Client: One residue dominates my view of this site: a tryptophan on a helix of RNA polymerase sigma-70 from Weissella, the subunit that guides the polymerase to promoters. I want to learn what makes a nanobody suit the surface around it. The sequence may be a single domain of the protein.
Target: MLSILEQEKELDVKQKQKNVKEFFEKELPIIMIRAHTSYIDLESPLIDDMPKVKHNDNTTDTKLTVYMQSKIWLSQILEAMQAVPERPRAFLKYQYLQRLKWLEIEDITGYSSRSGLHFLNQGFISFANAFVDIYDFRAWLN
Starting nanobody: QVQLQESGGGLVQAGGSLRLSCAASGSDISKLSVGWYRQAPGKQREFVAISYKELTAFAGSVKGRFTISRDNAKNTVYLQMNSLEPEDTAVYYCNVDKLKIEYWGQGTQVTVSA

Folding the sequences together gives this model.
Amino acid sequence: MLSILEQEKELDVKQKQKNVKEFFEKELPIIMIRAHTSYIDLESPLIDDMPKVKHNDNTTDTKLTVYMQSKIWLSQILEAMQAVPERPRAFLKYQYLQRLKWLEIEDITGYSSRSGLHFLNQGFISFANAFVDIYDFRAWLN
Amino acid sequence: QVQLQESGGGLVQAGGSLRLSCAASGSDISKLSVGWYRQAPGKQREFVAISYKELTAFAGSVKGRFTISRDNAKNTVYLQMNSLEPEDTAVYYCNVDKLKIEYWGQGTQVTVSA
Repeated sequence: MLSILEQEKELDVKQKQKNVKEFFEKELPIIMIRAHTSYIDLESPLIDDMPKVKHNDNTTDTKLTVYMQSKIWLSQILEAMQAVPERPRAFLKYQYLQRLKWLEIEDITGYSSRSGLHFLNQGFISFANAFVDIYDFRAWLN
Repeated sequence: QVQLQESGGGLVQAGGSLRLSCAASGSDISKLSVGWYRQAPGKQREFVAISYKELTAFAGSVKGRFTISRDNAKNTVYLQMNSLEPEDTAVYYCNVDKLKIEYWGQGTQVTVSA
């Protein structure tokens, strides 16, 4: 019989994986839109310049705040992704940033979809651990 | 849980300066964005400034007069307010916005007399 600690660790890992996957599927695209960032722009340094506020007509602080906060969150997300080991990181980028289909990912990498899913699951855990100071995915409830 | 405490408010004459502090506990502030907001009586809370690492941005009304600095050893962010005007009178709040969770301090009163 697995110990209580071993059972809790298994549930914790699966919960993190599910929550990170849902975040990449549902929240990340919205953050990218609000930050005015395309998938191609993710290869560039995100916040290496101070945003310059330019009020055209009646631009509100609300729009500025959403834009700036989204760019900061995206910077934090990409930083956490850089801490993910190279192979899992590559699969996260292919699947969730470039949104390639599995056949395309197999053609690029030479790995089967089963191996690719294994790397994605490793990537989700590594990302969750690297992102813990921003958000703890054990508490993600969507 | 992040807890935030503002301090450094007070009464100052127009043209004067104040330095506000936002002391954090429960998280390493060097890894977080910290915002400053203010609310005058009868008005909506408004954006003043935001800081993340080397990046800062300010509301137009305070640009050039306010600056931000950090002391990571004290887990504290400072808002230096110079050339204060009566229109800067408000309760000032610091804020940390972690993905789906916002944390706010209780606020510190700044009053600028003519």

Consultant: Every structure and every binding effect we discuss is computed, not measured, so whether any of these designs really binds is unknown. Numbers simply run along each chain as shown, not by an antibody scheme. The tryptophan is the target's W73, and it lies among other greasy residues: F23, F131 and Y135. In the starting model, the binder's L99, in CDR3, packs against all of them. Around this patch the target is acidic. The binder's K31 (CDR1) pairs with D133, K53 (CDR2) with E79, and K100 (CDR3) with E27. Y52, in CDR2, hydrogen-bonds to E79 and rests on I72 and Q76.

Client: The first step combines S33E in CDR1 with D97R and L99I in CDR3. What happens?

Consultant: Predicted binding is greatly reduced, and the starting design remains the current lead. S33 packs on the target's I72, D97 on Q69 and W73, and L99 in the greasy patch. With all three replaced, the model finds no dependable placement for the nanobody. One plausible factor is the charge that S33E sets against greasy I72, but the step can't separate the mutations.

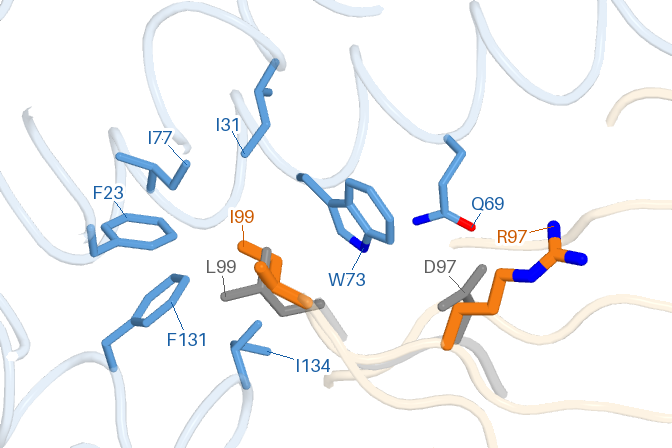
Close-up of L99I and D97R, with the old side chains in gray, the new ones in orange and target residues including F23, Q69, W73 and F131 in blue. The close-ups each come from a single predicted structure, whose polar contacts are dashed; the text follows the consensus of the predictions, so the two can differ.

Client: Next come three CDR2 mutations together: Y52R, L55M and A57W.

Consultant: This is a large predicted loss, so the current lead stands. Y52 gives up its contacts with I72, Q76 and E79, L55 its packing on the target's I47, and A57 its packing on M68. No trustworthy pose replaces them. Tryptophan is far larger than alanine, so crowding at 57 may contribute, though the blame can't be assigned.

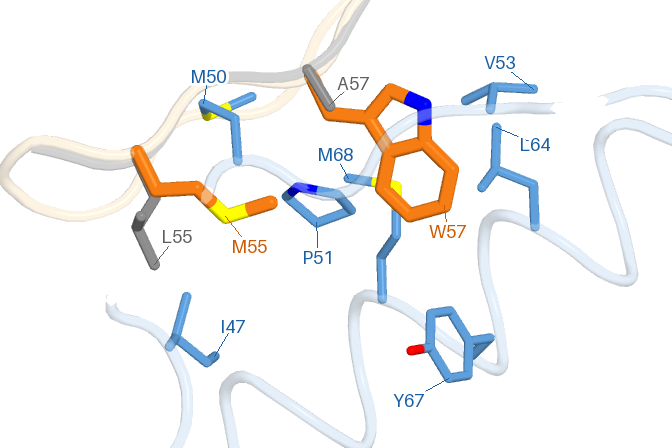
Close-up of A57W and L55M, laid onto the earlier design's pose, with the target's I47, M50, L64 and M68 among the residues drawn.

Client: S33V is tried by itself. How does a greasy side chain do at that CDR1 position?

Consultant: Predicted binding is much weaker, and the mutation is dropped. The serine packs on the target's I72, which a valine might be expected to like, yet the modelled interface is no longer reliable. That contact alone doesn't explain the result. Valine does lack serine's hydroxyl and is bulkier, so the site may want something small and polar.

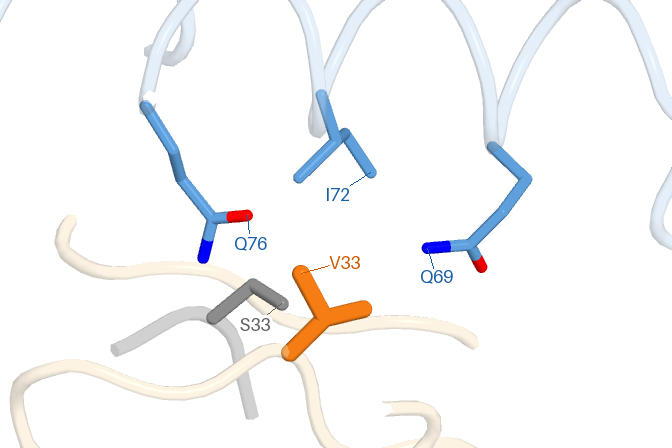
Close-up of S33V, with the target's Q69, I72 and Q76 drawn.

Client: Now L99I alone, in CDR3.

Consultant: Predicted binding is improved, and L99I becomes part of the current lead. The isoleucine keeps the leucine's packing on F23, W73, F131 and Y135 and adds the target's I134. Nearby, the binder's K98 now packs on D133, while I50 in CDR2 loses its contact with M68. The two side chains are equally greasy, so the different branching probably fits this patch better.

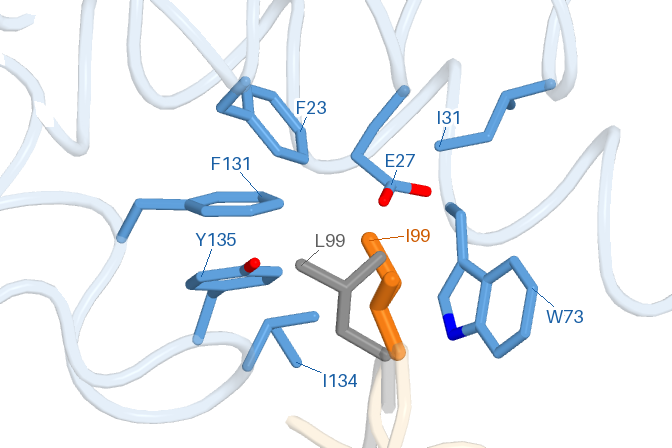
Close-up of L99I, with the target's F23, W73, F131, I134 and Y135 among the residues drawn.

Client: Onto that lead go Y52W and L55I in CDR2, plus I99E in CDR3.

Consultant: Together they are computed to be highly unfavorable, and none is kept. Before the change, Y52 packs on the target's I47, I72 and Q76, L55 on I47 and I72, and I99 in the patch around W73. Afterwards none of these contacts can be modelled with confidence. A charged glutamate is a poor match for greasy surroundings, which makes I99E a natural suspect, but only a suspect.

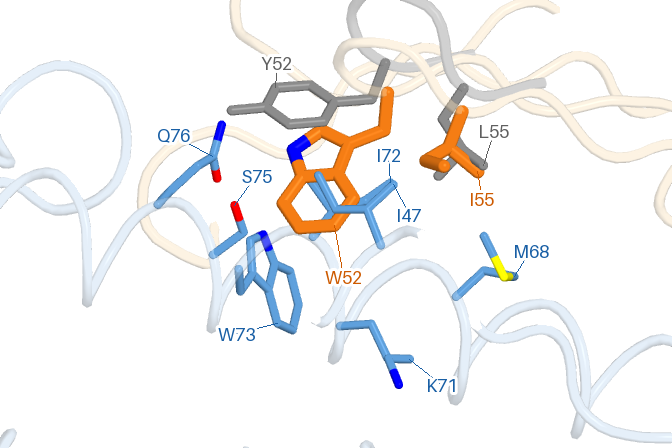
Close-up of Y52W and L55I, laid onto the earlier design's pose, with the target's I47, M68, I72 and Q76 among the residues drawn.

Client: E102Q removes a negative charge near the end of CDR3. Does it matter?

Consultant: Predicted binding is unchanged, so the current lead keeps E102. Neither the glutamate nor the glutamine holds any lasting contact with the target, which probably explains the indifference.

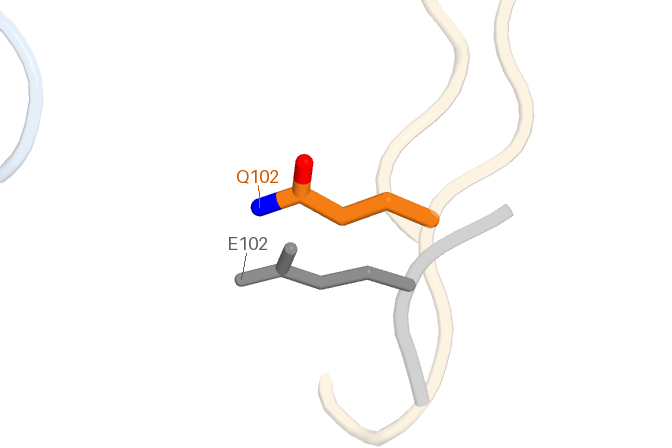
Close-up of E102Q, where no target residue is close enough to be drawn.

Client: L32F puts an aromatic ring in CDR1.

Consultant: Predicted affinity is lower, and L32 stays. The leucine only grazes the target's Q76, D133 and I134, whereas the phenylalanine packs firmly on D133 and I134. More contact thus comes with a worse prediction, and the contacts don't say why. A bulky, greasy ring beside an acid may simply be a poor trade.

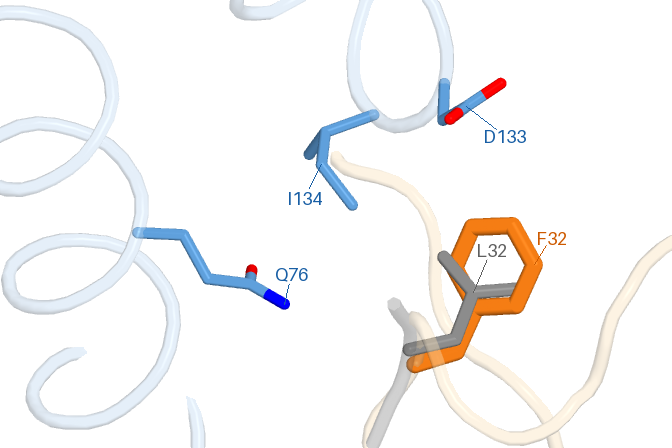
Close-up of L32F, with the target's Q76, D133 and I134 drawn.

Client: The next step joins S33Q in CDR1, K53T in CDR2 and K100V in CDR3.

Consultant: A large predicted loss follows, and the current lead is untouched. In that lead S33 hydrogen-bonds to the target's Q69 as well as packing on I72, K53 pairs with E79, and K100 pairs with E27 and packs on Y135. The variant has no interface the model can vouch for. Threonine and valine can't replace the lysines' positive charges, a likely part of the problem, though S33Q may share it.

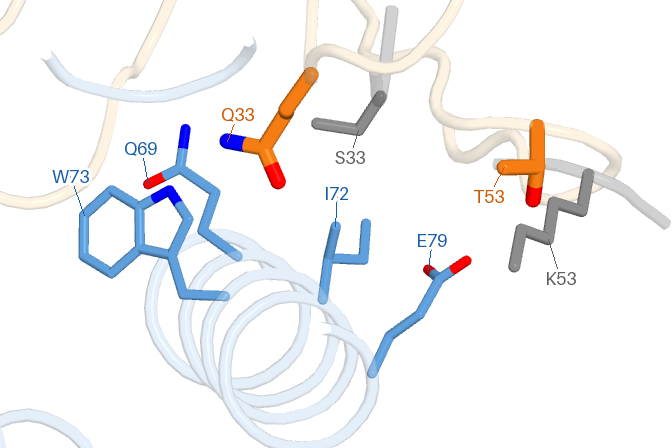
Close-up of S33Q and K53T, with the target's Q69, I72, W73 and E79 drawn.

Client: A57G trims CDR2 by a methyl group.

Consultant: It makes no real difference to predicted binding, and A57 is retained. In the current lead the alanine has no lasting contact, and the glycine merely brushes the target's M68. The binder's F47, in the framework, picks up T65, and I50 picks up M68, without a predicted benefit. So small a change at a loosely engaged position probably has little to act on.

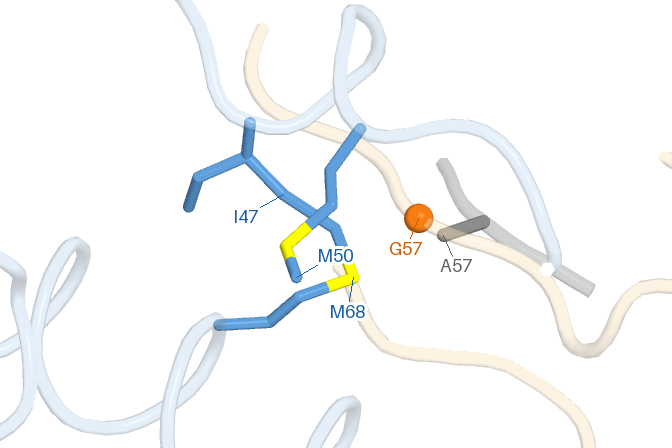
Close-up of A57G, with the target's I47, M50 and M68 drawn.

Client: S33T in CDR1 is now combined with D97E and K98I in CDR3.

Consultant: Predicted binding is far weaker, and all three mutations are discarded. The lead's K98 uses its side chain to hydrogen-bond to the backbone of the target's D133. D97 packs on Q69 and W73, and its backbone hydrogen-bonds to W73. No convincing pose survives to show what replaces these contacts. Isoleucine can't make the lysine's hydrogen bond, which may matter, but S33T and D97E changed as well.

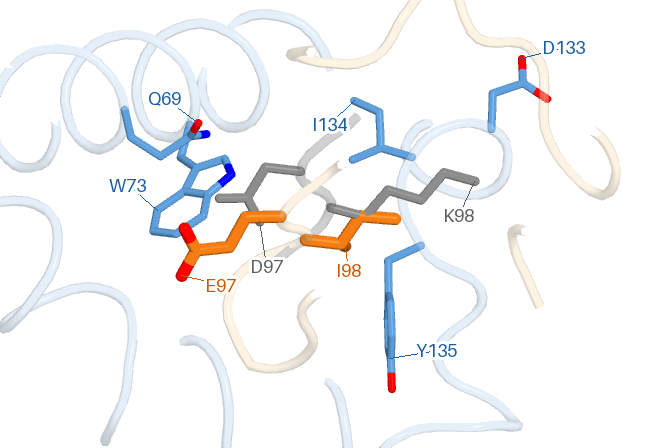
Close-up of K98I and D97E, with the target's Q69, W73, D133 and I134 among the residues drawn.

Client: S33E and D97R return, this time with E102Q and on the improved lead.

Consultant: The set is again computed to be strongly unfavorable, so nothing carries over. S33 loses its hydrogen bond to the target's Q69, and D97 its contacts with Q69 and W73, with no dependable arrangement in their place. E102Q is neutral on its own, so suspicion falls on the other two. They have only been tried together, and neither can be singled out.

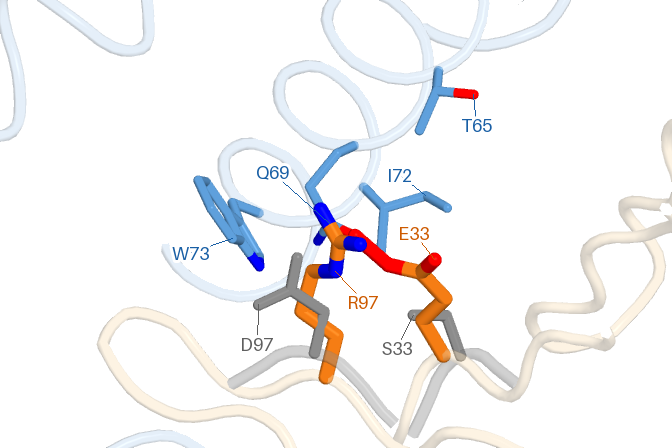
Close-up of S33E and D97R, with the target's T65, Q69, I72 and W73 drawn.

Client: What about S33K in CDR1, L55F in CDR2 and I99F in CDR3, all at once?

Consultant: Predicted affinity is much lower, and the current lead holds. S33's contacts with Q69 and I72, L55's packing on I47 and I72, and I99's place in the greasy patch all become uncertain. Every replacement is larger than the original, so crowding is a fair guess, but the step doesn't show where.

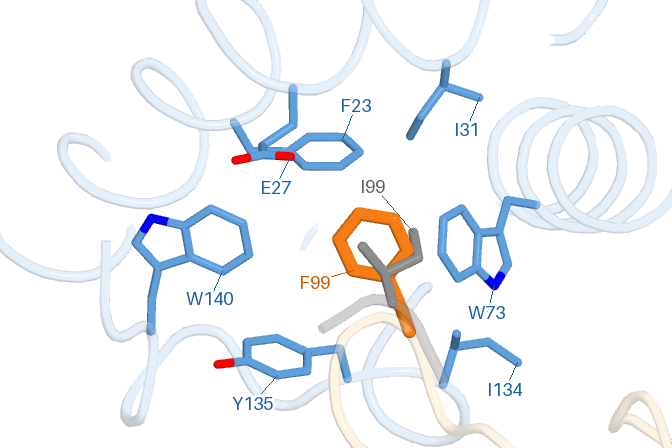
Close-up of I99F, with the target's F23, W73, I134 and Y135 among the residues drawn.

Client: K31R in CDR1, T56E in CDR2 and I101A in CDR3 come next, also as a set.

Consultant: Together they bring a predicted gain, and all three join L99I in the current lead. R31 keeps the lysine's salt bridge with the target's D133 and its backbone hydrogen bond to Q76, and also packs on D133. E56 only skims M68, and position 101 has no lasting contact before or after. The binder's E46 also no longer sits near the like-charged D61. Arginine's fit with an acid may help, but the gain belongs to the set.

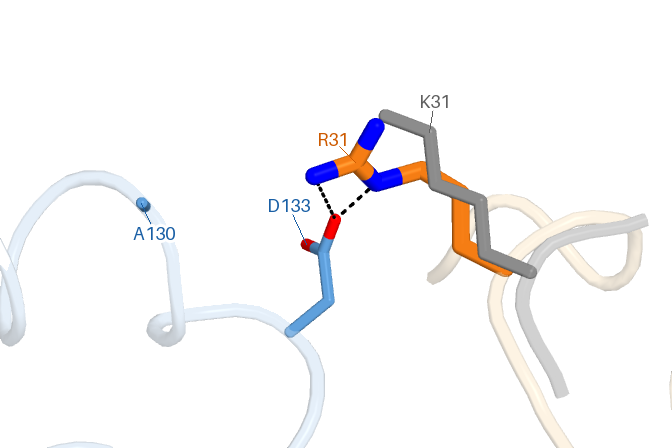
Close-up of K31R, with the target's A130 and D133 drawn.

Client: D97K, alone, reverses the charge at that CDR3 position.

Consultant: It is computed to be favorable, and K97 enters the current lead. The backbone hydrogen bond to W73 remains, while the side chain's packing moves from W73 to the target's Q69. I99 also gains a backbone-to-backbone hydrogen bond with I134. Lysine's longer side chain probably covers Q69 better than the short aspartate.

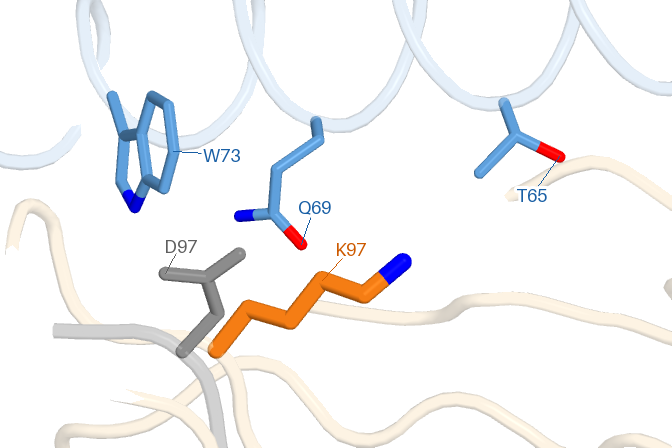
Close-up of D97K, with the target's T65, Q69 and W73 drawn.

Client: Next, I50L and Y52D in CDR2 are paired with I99V in CDR3.

Consultant: Predicted binding is sharply reduced, and the lead is unaltered. This time the contacts can be compared. L50 loses the target's Q69 but keeps M68 and I72. D52 keeps I72 but loses Q76 and E79, including the hydrogen bond. V99 loses F23, F131 and I134 as packing partners and touches I31 instead. Smaller side chains at 52 and 99 plausibly leave the surface less well covered, though the shares are unknown.

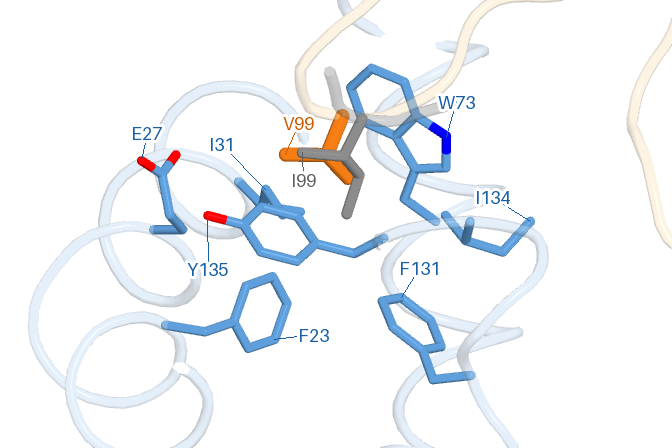
Close-up of I99V, with the target's F23, W73, F131 and I134 among the residues drawn.

Client: S33E is tried again, now with K97N and E102Q.

Consultant: Another large predicted loss, and none of them is adopted. E33 still packs on the target's I72 but no longer hydrogen-bonds to Q69. N97 does hydrogen-bond to Q69, yet the backbone bond to W73 disappears. I99 also loses its backbone bond to I134 and its packing on Y135. The new bond evidently doesn't make up for the rest, but S33E and K97N can't be told apart.

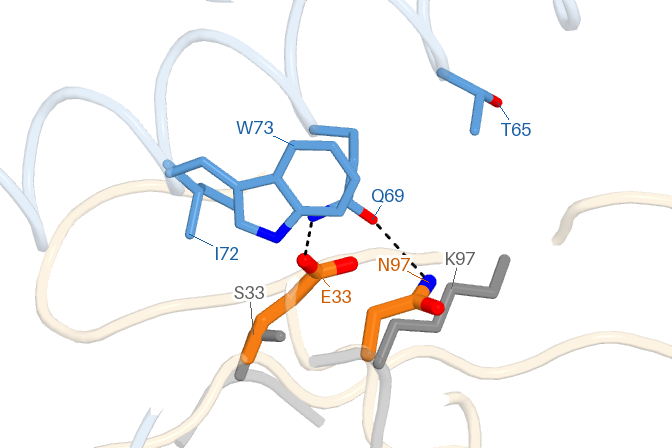
Close-up of S33E and K97N, with the target's T65, Q69, I72 and W73 drawn.

Client: And Y52E by itself, in CDR2?

Consultant: Predicted binding is much weaker, so Y52 stays. The glutamate still packs on the target's I72 and Q76, but the tyrosine's hydrogen bond to E79 is gone, and two negative charges now face each other. Repulsion between them is the likely reason.

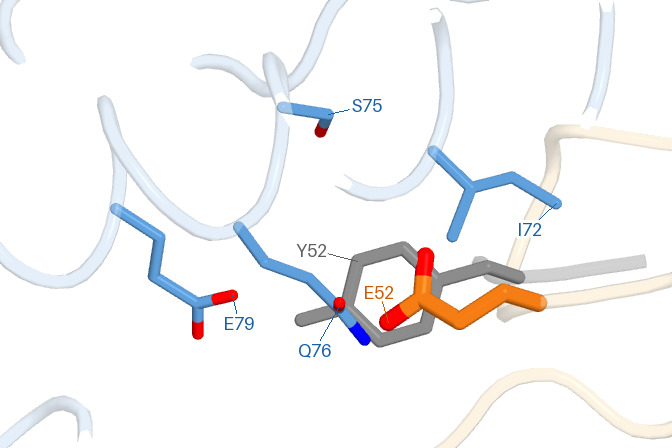
Close-up of Y52E, with the target's I72, S75, Q76 and E79 drawn.

Client: Which design is the overall best, then?

Consultant: It is the lead that carries L99I, K31R, T56E, I101A and D97K. Its predicted binding is far stronger than the starting design's, and its modelled interface is confident.
Best design: QVQLQESGGGLVQAGGSLRLSCAASGSDISRLSVGWYRQAPGKQREFVAISYKELEAFAGSVKGRFTISRDNAKNTVYLQMNSLEPEDTAVYYCNVKKIKAEYWGQGTQVTVSA

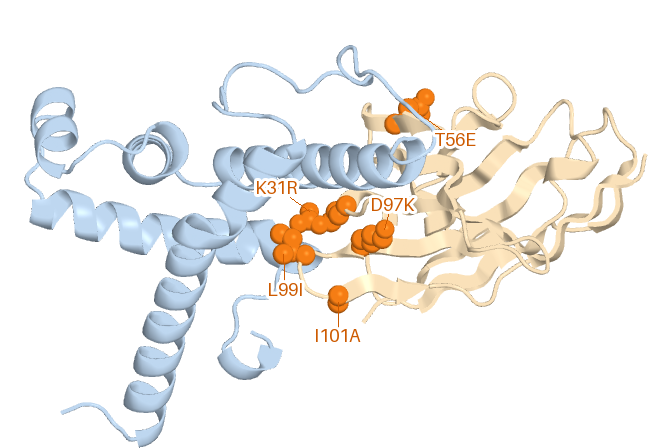
The whole final complex, with the target in pale blue, the binder in pale orange and the side chains that differ from the start as orange spheres.

Client: What does this target want from a binder?

Consultant: The predictions favor a greasy CDR3 residue at 99, set among the target's F23, W73, F131, I134 and Y135. Isoleucine beats leucine there in a direct comparison, while valine, phenylalanine and glutamate appear only in losing sets. Around that core, they favor positive charge facing the target's acids: R31 toward D133, K53 toward E79 and K100 toward E27. K98 reaches the backbone of D133. The support for these is mostly indirect, since none of them was changed alone.

At 97, lysine is favored over aspartate on direct evidence; arginine, glutamate and asparagine remain unresolved. At 52, tyrosine suits I72, Q76 and E79, and a negative charge beside E79 is best avoided. At 33, keep the small, polar serine near Q69 and I72: valine alone is predicted to cost a lot, and the larger replacements fare badly only in company. Keep leucine at 32 rather than phenylalanine. Positions 57 and 102 tolerate the small changes tried alone, so they offer little leverage.